# Substitutions in a minibinder against a Burkholderia phosphatase

Target sequence: MKQFGISNERWLDECTLTSGQPSAEQFGRLASEGFEVVIDLAPTDARYSIEDEAGLMQRLGIEYHFLPVNFKAPTLADFVRFCAVYHASAGRRRLVHCAANYRVSAFVAHYQMIYHGWTTEQADAWVADIWKMADYPVWERFIRMLRDNLFMARAA

Starting binder sequence: SPAYTRLNIEAFLTLMALYAEDMGREYERIKGDGRKARALLREFATTMRGFTKLLSDAVRRLRRELQ

Modelled complex:
């Protein structure tokens, strides 16, 4: 799989690259490699954001979805918006990014549990390759809530 | 069949129900601000259109697998 040098980049499959924040130059290379969709989960932040990412995507002919997720306060609504957009872009060459692939790795893994039958072990391994979510209580609680609501087996 | 266990329909339905409740509470909180209310409803409609495609794809998949 082609490497672009983007922070914490990791291919999910032949169509889907996940990563932290690309530079404008890296976006240009993604466009030249036929990427059609960018899903961006990072709120605008002077430390990480590039200037006018949406405008750049328009100029490159890339379909852009800005779905900001506050790292300190992820919500169910954030995940729902992601799932809808992510499912709709399946099979197209796409990038899903945030600042460091933390938010993205978590959201992608849990979509995979819903739609593609990933186990909790597979989801945990995918996330652990990028970060130690256990060090972040807000995320540990959010993911526990999500799993309890969506995947809790009914008692026999 | 194994195909049924890959798509968790109940999880998607639960997620939709929880989302609708959350958006309803948010709407009640901001409905006095016309610009915020319009933006919220636009976002809800866009998200639900995406979910409709997801459910449609899921239904089509289940029909093939039950034949």
């Amino acid at each position: 799989m082609k490497q672009f040098g983007i922070s914490n980049e990791r291919w999910l499959d032949e169509c889907t690259l996940t990563s932290g924040q690309p530079s404008a130059e890296q976006f240009g290379r993604l466009a030249s490699e036929g990427f059609e969709v960018v899903i961006d989960l990072a709120p605008t932040d002077a430390r990480y954001s590039i200037e006018d990412e949406a405008g750049l995507m328009q100029r490159l002919g890339i379909e852009y979805h800005f779905l900001p997720v506050n790292f300190k306060a992820p919500t169910l609504a954030d995940f729902v918006r992601f799932c809808a957009v992510y499912h709709a872009s399946a099979g197209r060459r796409r990038l899903v990014h945030c600042a460091a692939n933390y938010r993205v790795s978590a959201f992608v893994a849990h979509y995979q549990m819903i739609y593609h039958g990933w186990t909790t072990e597979q989801a945990d391994a995918w996330v652990a390759d990028i970060w130690k979510m256990a060090d972040y209580p807000v995320w540990e609680r959010f993911i526990r809530m999500l799993r309890d609501n969506l995947f809790m087996a009914r008692a026999a | 069949s194994p195909a049924y266990t890959r798509l968790n329909i109940e999880a998607f339905l639960t997620l939709m129900a929880l989302y609708a409740e959350d958006m309803g509470r948010e709407y009640e909180r901001i409905k006095g601000d016309g610009r915020k209310a319009r933006a919220l409803l636009r976002e809800f409609a866009t998200t639900m259109r995406g979910f409709t495609k997801l459910l449609s794809d899921a239904v089509r998949r289940l029909r093939r697998e039950l034949q």

The target was a Burkholderia protein annotated as "DSP-PTPase phosphatase fused to NAD+ kinase domain-containing protein", possibly a single domain of it. The site was helical and largely nonpolar. Helix 1 of the 67-residue binder lay against target residues including Val80, Ile114 and Leu150, while helix 2 ran past Arg81, Ala84 and His87. Below, residues numbered above 67 are the target's, and the rest are the binder's.

All structures and binding effects were computed, not measured. Each step was built on and compared with the reference, the best design so far, and only improvements were carried forward.

## Step 1: Y19E

The binder was changed by Y19E, where Tyr19 had rested on the target's Ala77 and Val80. What followed was severe impairment of predicted binding. No reliable pose emerged, but a charged carboxylate probably suited this nonpolar patch poorly.

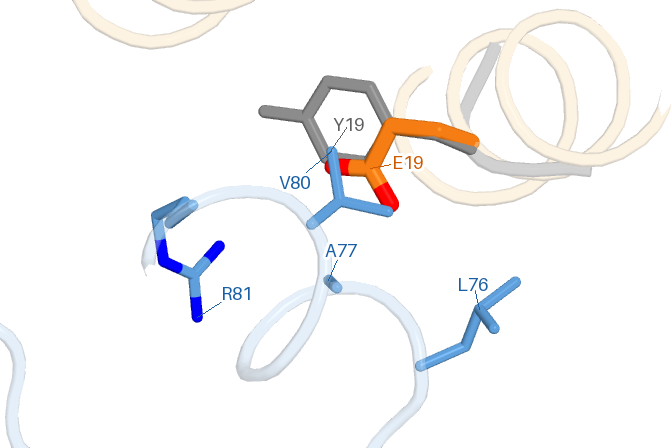
Y19E overlaid on the reference pose, with the old side chain gray, the new one orange, and target Ala77, Val80 and Arg81 blue. Here and below, any dashes link polar atoms that lie close in one sampled model; the text follows the consensus of the predictions, so the two can differ.

## Step 2: L18W/L54N

Leu18 had touched target Leu76 and Asn149, and Leu54 had met His87. The predicted outcome for L18W/L54N, against the reference, was a loss. The variant could not be placed with confidence. Tryptophan's bulk, asparagine's polarity or both may have been responsible.

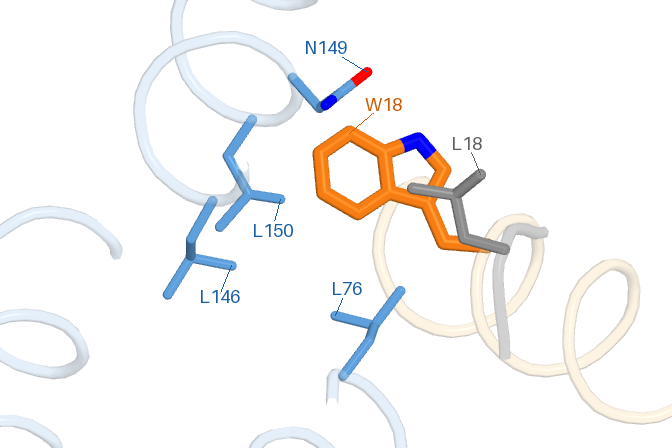
L18W beside target Leu76, Asn149 and Leu150.

## Step 3: Y19L/F51V

Tyr19 had covered target Ala77 and Val80, and Phe51 had covered Val80, Cys83 and Ala84. The Y19L/F51V change badly hurt modelled binding. The pose was uncertain, though shrinking both aromatic residues plausibly left the surface around Val80 underpacked.

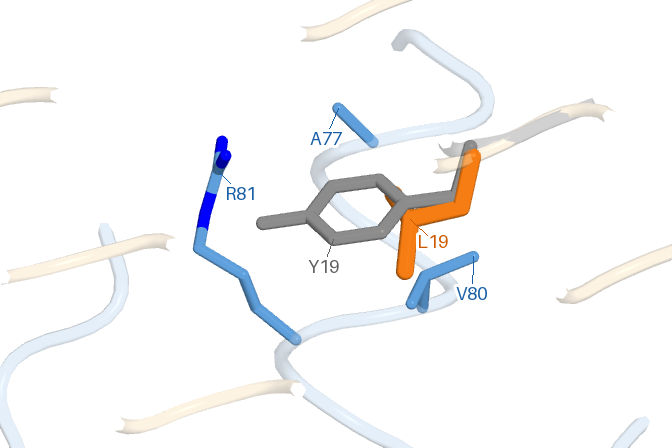
Y19L overlaid on the reference pose, with target Ala77, Val80 and Arg81.

## Step 4: R6M/A11W/G50W

Arg6 had grazed the target from Ile114 to Gly117, Ala11 had sat on Leu150, and Gly50 had just reached Ala84. Here R6M/A11W/G50W lowered predicted binding.

Trp11 met Ile114 and Arg154, Trp50 met Ala84 and Ala88, and Met6 had no lasting partner. Binder Tyr4 and Asp22 gained contacts, but Thr14 lost Leu150 and Phe51 lost Ala84. The large rings may have added packing at their neighbours' expense.

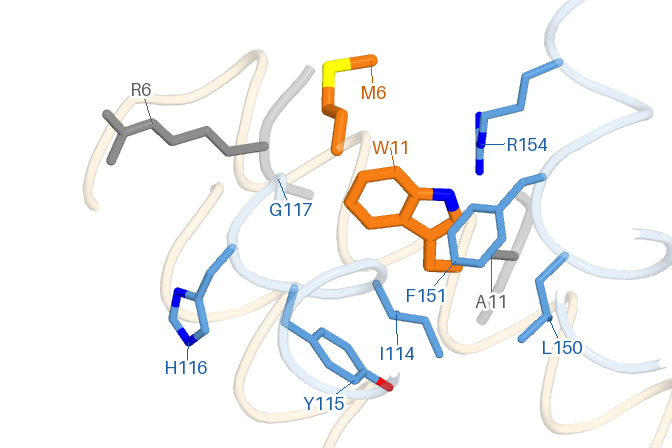
A11W and R6M near target Ile114, Tyr115, Leu150 and Arg154.

## Step 5: A11F/L18I/F51Y

A11F/L18I/F51Y altered the residues facing target Leu150 (Ala11), Leu76 and Asn149 (Leu18), and Val80, Cys83 and Ala84 (Phe51). Major impairment of computed binding followed. Without a dependable pose, contacts could not explain it, though burying the new tyrosine hydroxyl was one possible cost.

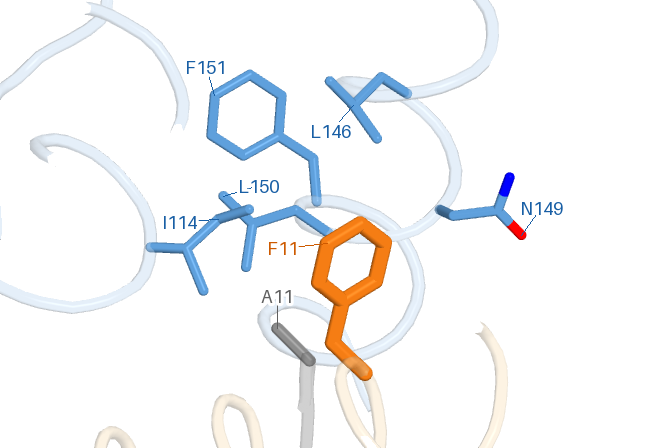
A11F near target Ile114 and Leu150.

## Step 6: T47H

Thr47 had leaned on target Arg81. The predicted outcome for T47H, relative to the reference, was a large loss. No convincing complex formed, perhaps because an imidazole ring needed more room than the compact threonine.

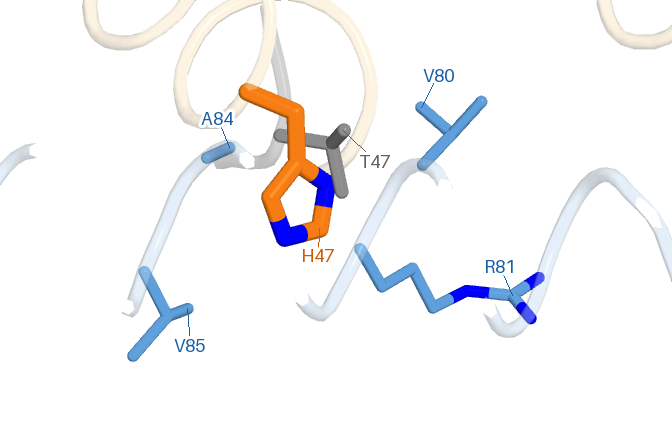
T47H beside target Val80, Arg81 and Ala84.

## Step 7: L54I

Leu54 had lain against target His87. The L54I change greatly helped predicted binding, and the variant became the reference.

Ile54 kept His87 and also reached Cys83 and Tyr115, while binder Arg61 settled onto Tyr115. Leucine and isoleucine are equal in size, so the benefit probably came from shape: branching nearer the backbone seemed to fill the space among these target residues better.

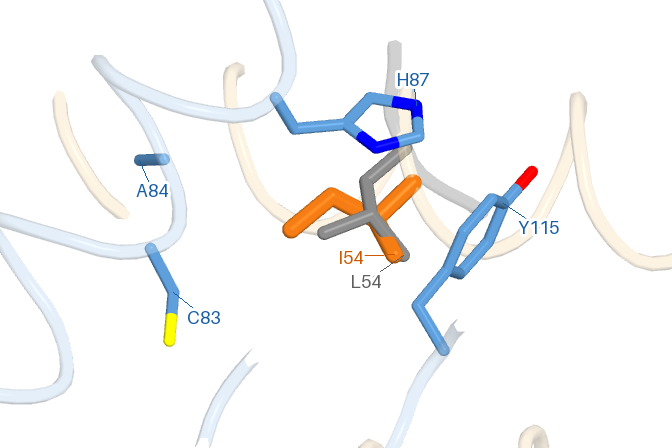
L54I among target Cys83, His87 and Tyr115.

## Step 8: L15I

Leu15 had nestled among target Leu76, Phe79, Val80 and Leu150. Here L15I lowered modelled binding. Ile15 only brushed Leu76, Phe79, Val80 and Ile114, although binder Thr14 gained Asn149. The swap that suited position 54 apparently drew bulk back from this hydrophobic pocket.

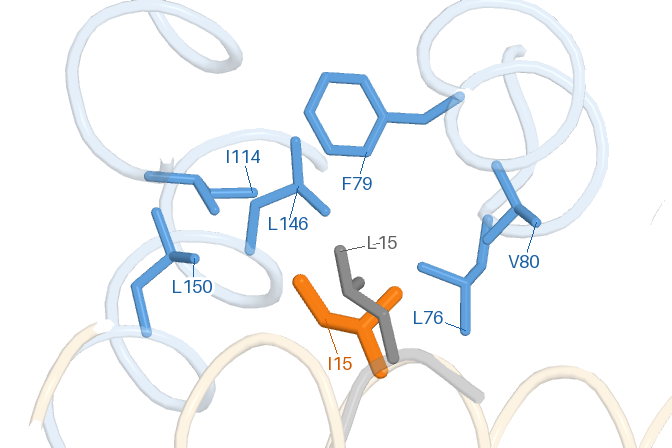
L15I with target Leu76, Phe79, Val80 and Leu150.

## Step 9: E10R/A11M/M23R

The binder was changed by E10R/A11M/M23R. Glu10 and Met23 had lacked stable contacts, and Ala11 had by now only skimmed target Ile114 and Leu150. What followed was enhancement of predicted binding, and all three substitutions were kept.

Met11 packed against Ile114, Leu150 and Arg154. Arg10 grazed Ala153, Arg154 and Ala156, and Arg23 sat near Arg81, a potentially repulsive pairing. Binder Thr14 gained Ala153, and Arg61 hydrogen-bonded to Tyr115. Methionine's flexible reach was a plausible contributor, but no variant isolated it.

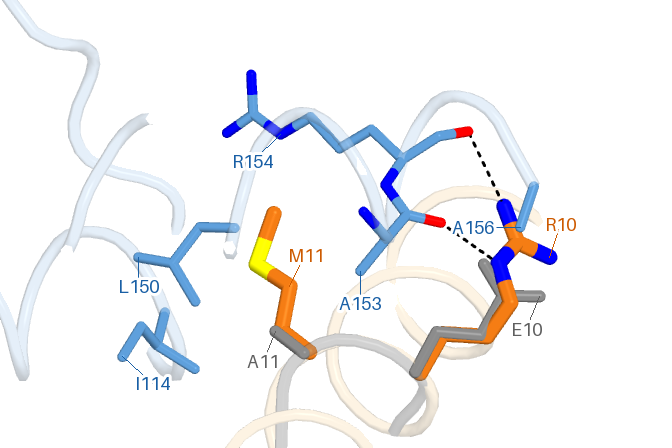
A11M and E10R near target Ile114, Leu150, Ala153 and Arg154.

## Step 10: L15M/R23K/I54L

Leu15 had touched target Leu150, Arg23 had neighboured Arg81, and Ile54 had bridged Cys83, His87 and Tyr115. The computed outcome for L15M/R23K/I54L was a heavy loss against the reference. The pose was unresolved. Undoing L54I probably contributed, though the other substitutions could have too.

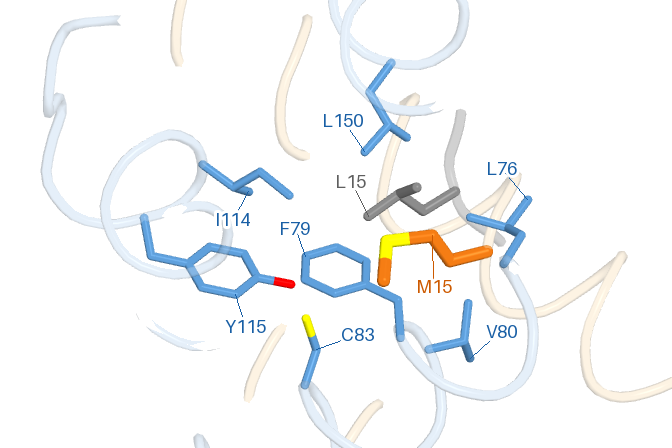
L15M amid target Phe79, Val80 and Leu150.

## Step 11: L15Y/T47Q/F51L

Leu15 had met target Leu150, Thr47 had met Val80 and Arg81, and Phe51 had covered Val80, Cys83 and Ala84. The L15Y/T47Q/F51L change severely hurt predicted binding. No trustworthy pose remained. Larger, more polar side chains may have crowded the interface, but the effects could not be separated.

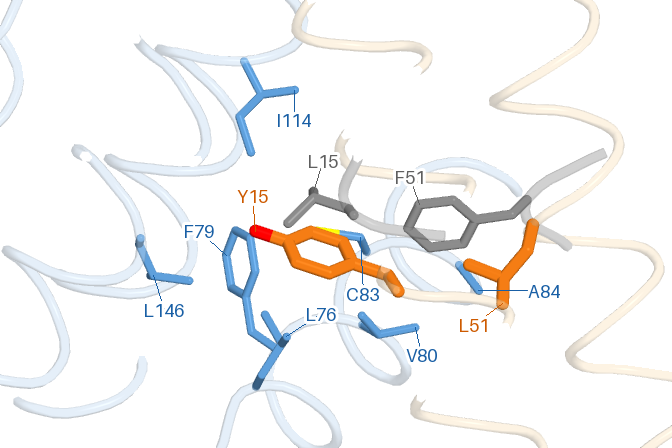
L15Y and F51L near target Phe79, Val80, Cys83 and Ala84.

## Step 12: T47K

Thr47 had rested on target Val80 and Arg81. Here T47K sharply lowered expected binding. The binder's placement was uncertain. Lysine may have been repelled by Arg81, but histidine had also fared badly, so limited room was the likelier shared explanation.

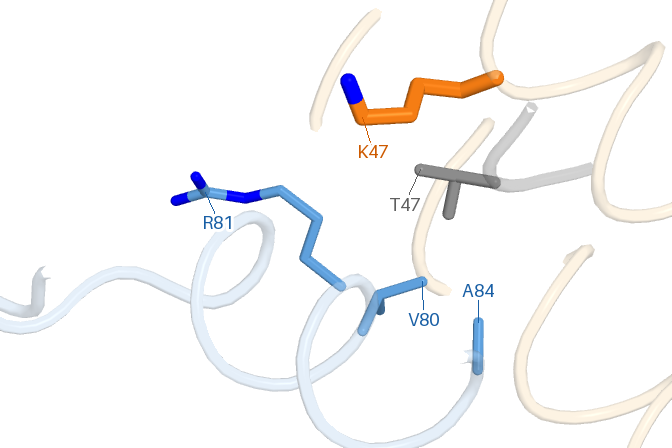
T47K beside target Val80, Arg81 and Ala84.

## Step 13: F51M

F51M replaced the ring lying across target Val80, Cys83 and Ala84. Enhancement of modelled binding followed, and this variant became the reference.

Met51 held Val80 and Ala84, binder Phe12 took over Cys83, and Tyr4 gained a hydrogen bond to the backbone of Met113. A slimmer, flexible side chain may have let the two helices settle more comfortably.

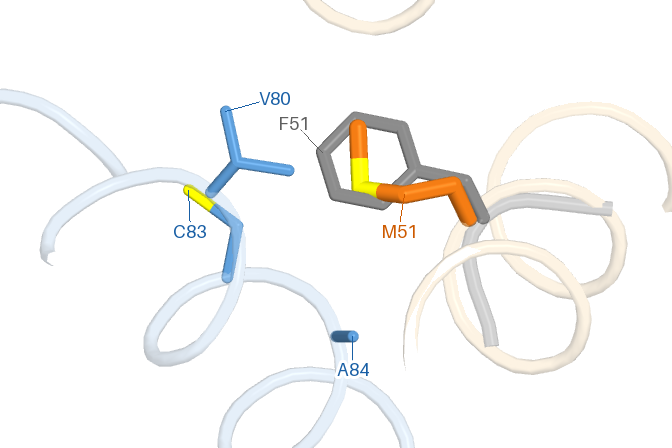
F51M against target Val80, Cys83 and Ala84.

## Step 14: L15A/L18M/R23V

Leu15 had contacted target Leu150, Leu18 had contacted Leu76 and Asn149, and Arg23 had lain near Arg81. The predicted outcome for L15A/L18M/R23V was a large loss. No reliable pose was obtained. Lost hydrophobic packing may have outweighed any relief of charge repulsion.

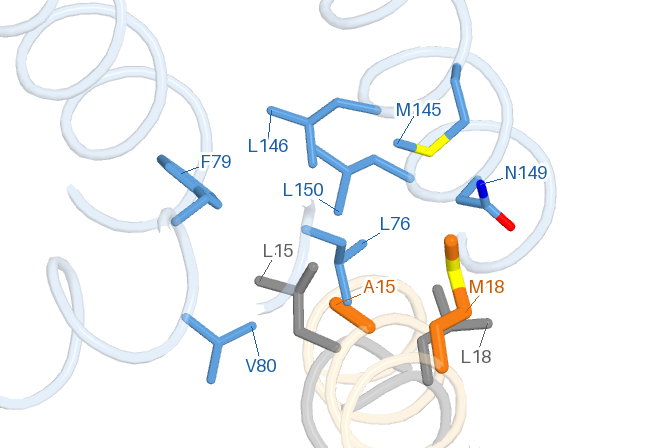
L15A and L18M overlaid on the reference pose, with target Leu76, Phe79, Asn149 and Leu150.

## Step 15: Y4F

Tyr4 had hydrogen-bonded to the target backbone at Met113 and Gly117 and touched His116 and Gly117. The Y4F change was about neutral for predicted binding and was not kept. Phe4 lay against Tyr115, His116 and Gly117, suggesting that the hydrogen bonds added little or that ring packing compensated.

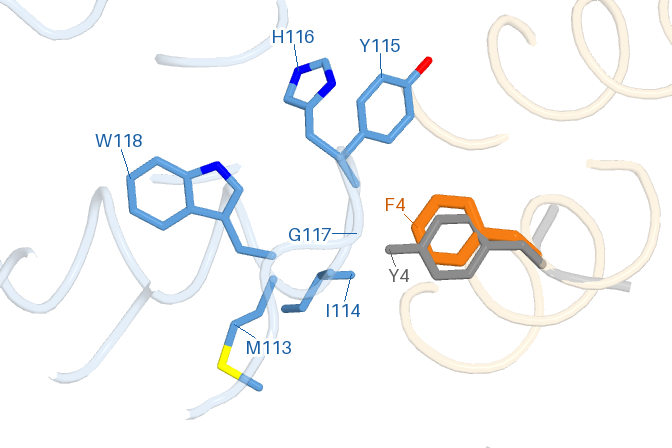
Y4F near target Met113, Tyr115, His116 and Gly117.

## Step 16: R10V/R61W

Arg10 had skimmed target Ala153, Arg154 and Ala156, while Arg61 had both packed against and hydrogen-bonded to Tyr115. Here R10V/R61W lowered computed binding. Val10 met Ala153, but Trp61 found no stable partner, and binder Tyr4 lost its backbone hydrogen bonds and its His116 contact. A looser hold around Tyr115 was a plausible cause.

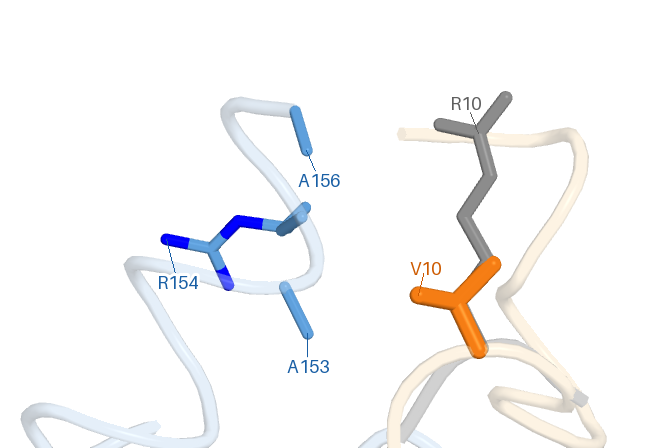
R10V beside target Ala153, Arg154 and Ala156.

## Step 17: I54T

The binder was changed by I54T, where Ile54 had spanned target Cys83, His87 and Tyr115. What followed was impairment of predicted binding.

Thr54 kept His87 and Tyr115 but not Cys83. Binder Met51 gained Cys83 as Phe12 lost it, and Asp57 stopped packing against His87. Threonine branches like isoleucine, so nonpolar bulk apparently mattered as well as shape.

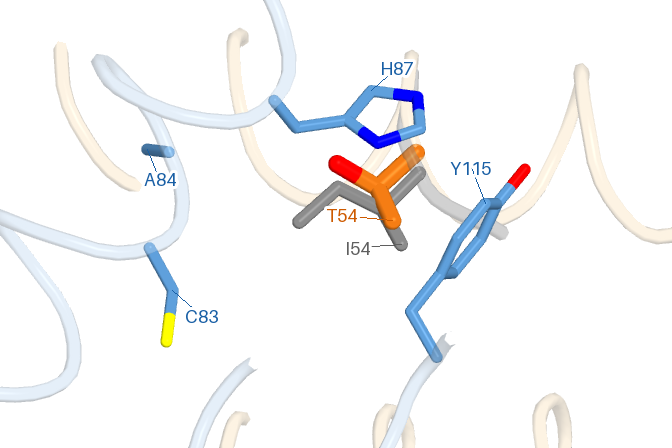
I54T among target Cys83, His87 and Tyr115.

## Step 18: F12V/A58L

Phe12 had pressed on target Cys83, Tyr111, Ile114 and Tyr115, while Ala58 had scarcely reached Tyr115. The predicted outcome for F12V/A58L, against the reference, was a gain, and both substitutions were kept.

Val12 only brushed Ile114, but Leu58 packed against Tyr115. Binder Leu15 gained Phe79 and Ile114, and Asn8 also packed against Ile114. Tyr4 lost its Met113 hydrogen bond and His116 contact, and Asn8 its bond to Tyr115's backbone. Shifting bulk between the helices may have seated helix 1 better, though neither substitution was tested alone.

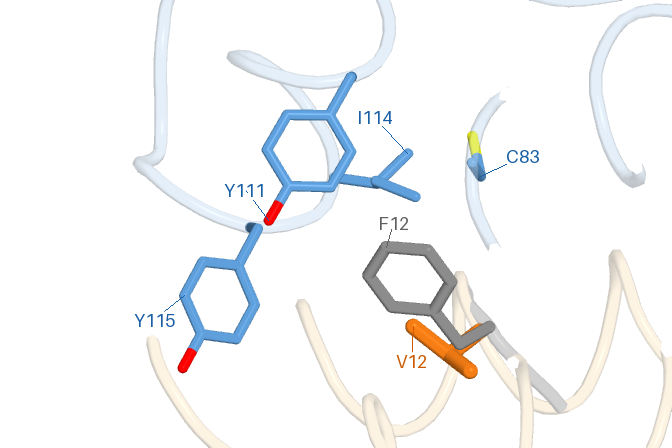
F12V with target Cys83, Tyr111, Ile114 and Tyr115.

## The resulting design and what the target wanted

The best design carried E10R/A11M/F12V/M23R/F51M/L54I/A58L. Its interface was confidently modelled, and its predicted binding was far better than the starting design's.

Final sequence: SPAYTRLNIRMVLTLMALYAEDRGREYERIKGDGRKARALLREFATTMRGMTKILSDLVRRLRRELQ

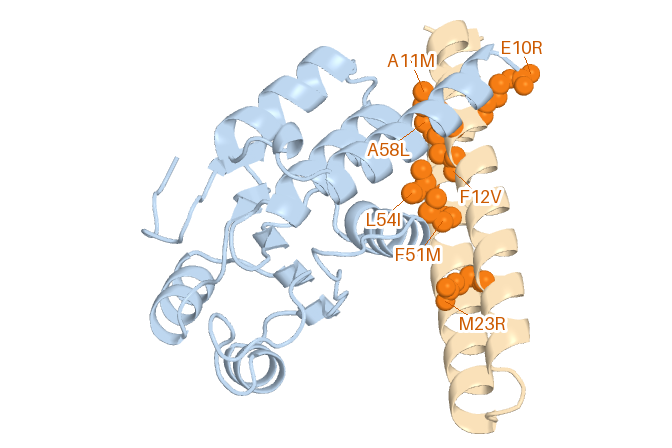
The whole final complex, with the target pale blue, the binder pale orange, and side chains differing from the start as orange spheres.

On helix 1, the predictions favored a hydrophobic face: leucine at 15 reaching target Phe79 and Val80, and tyrosine at 19 over Ala77 and Val80. Leu18 against target Leu76, and flexible Met11 between Ile114 and Leu150, completed it, though their support came only from combined substitutions.

On helix 2, they favored compact threonine at 47, near the salt bridge from binder Glu43 to target Arg81, with pliable methionine at 51 and isoleucine at 54 among Cys83, His87 and Tyr115. The best design also covered Tyr115 with Arg61 and Leu58, the latter paired with a smaller residue at 12.

The predictions disfavored glutamate at 19, histidine or lysine at 47, isoleucine at 15, and leucine or threonine at 54. Every variant that introduced tryptophan also ranked lower. Overall, they rewarded well-fitted nonpolar side chains more than sheer size.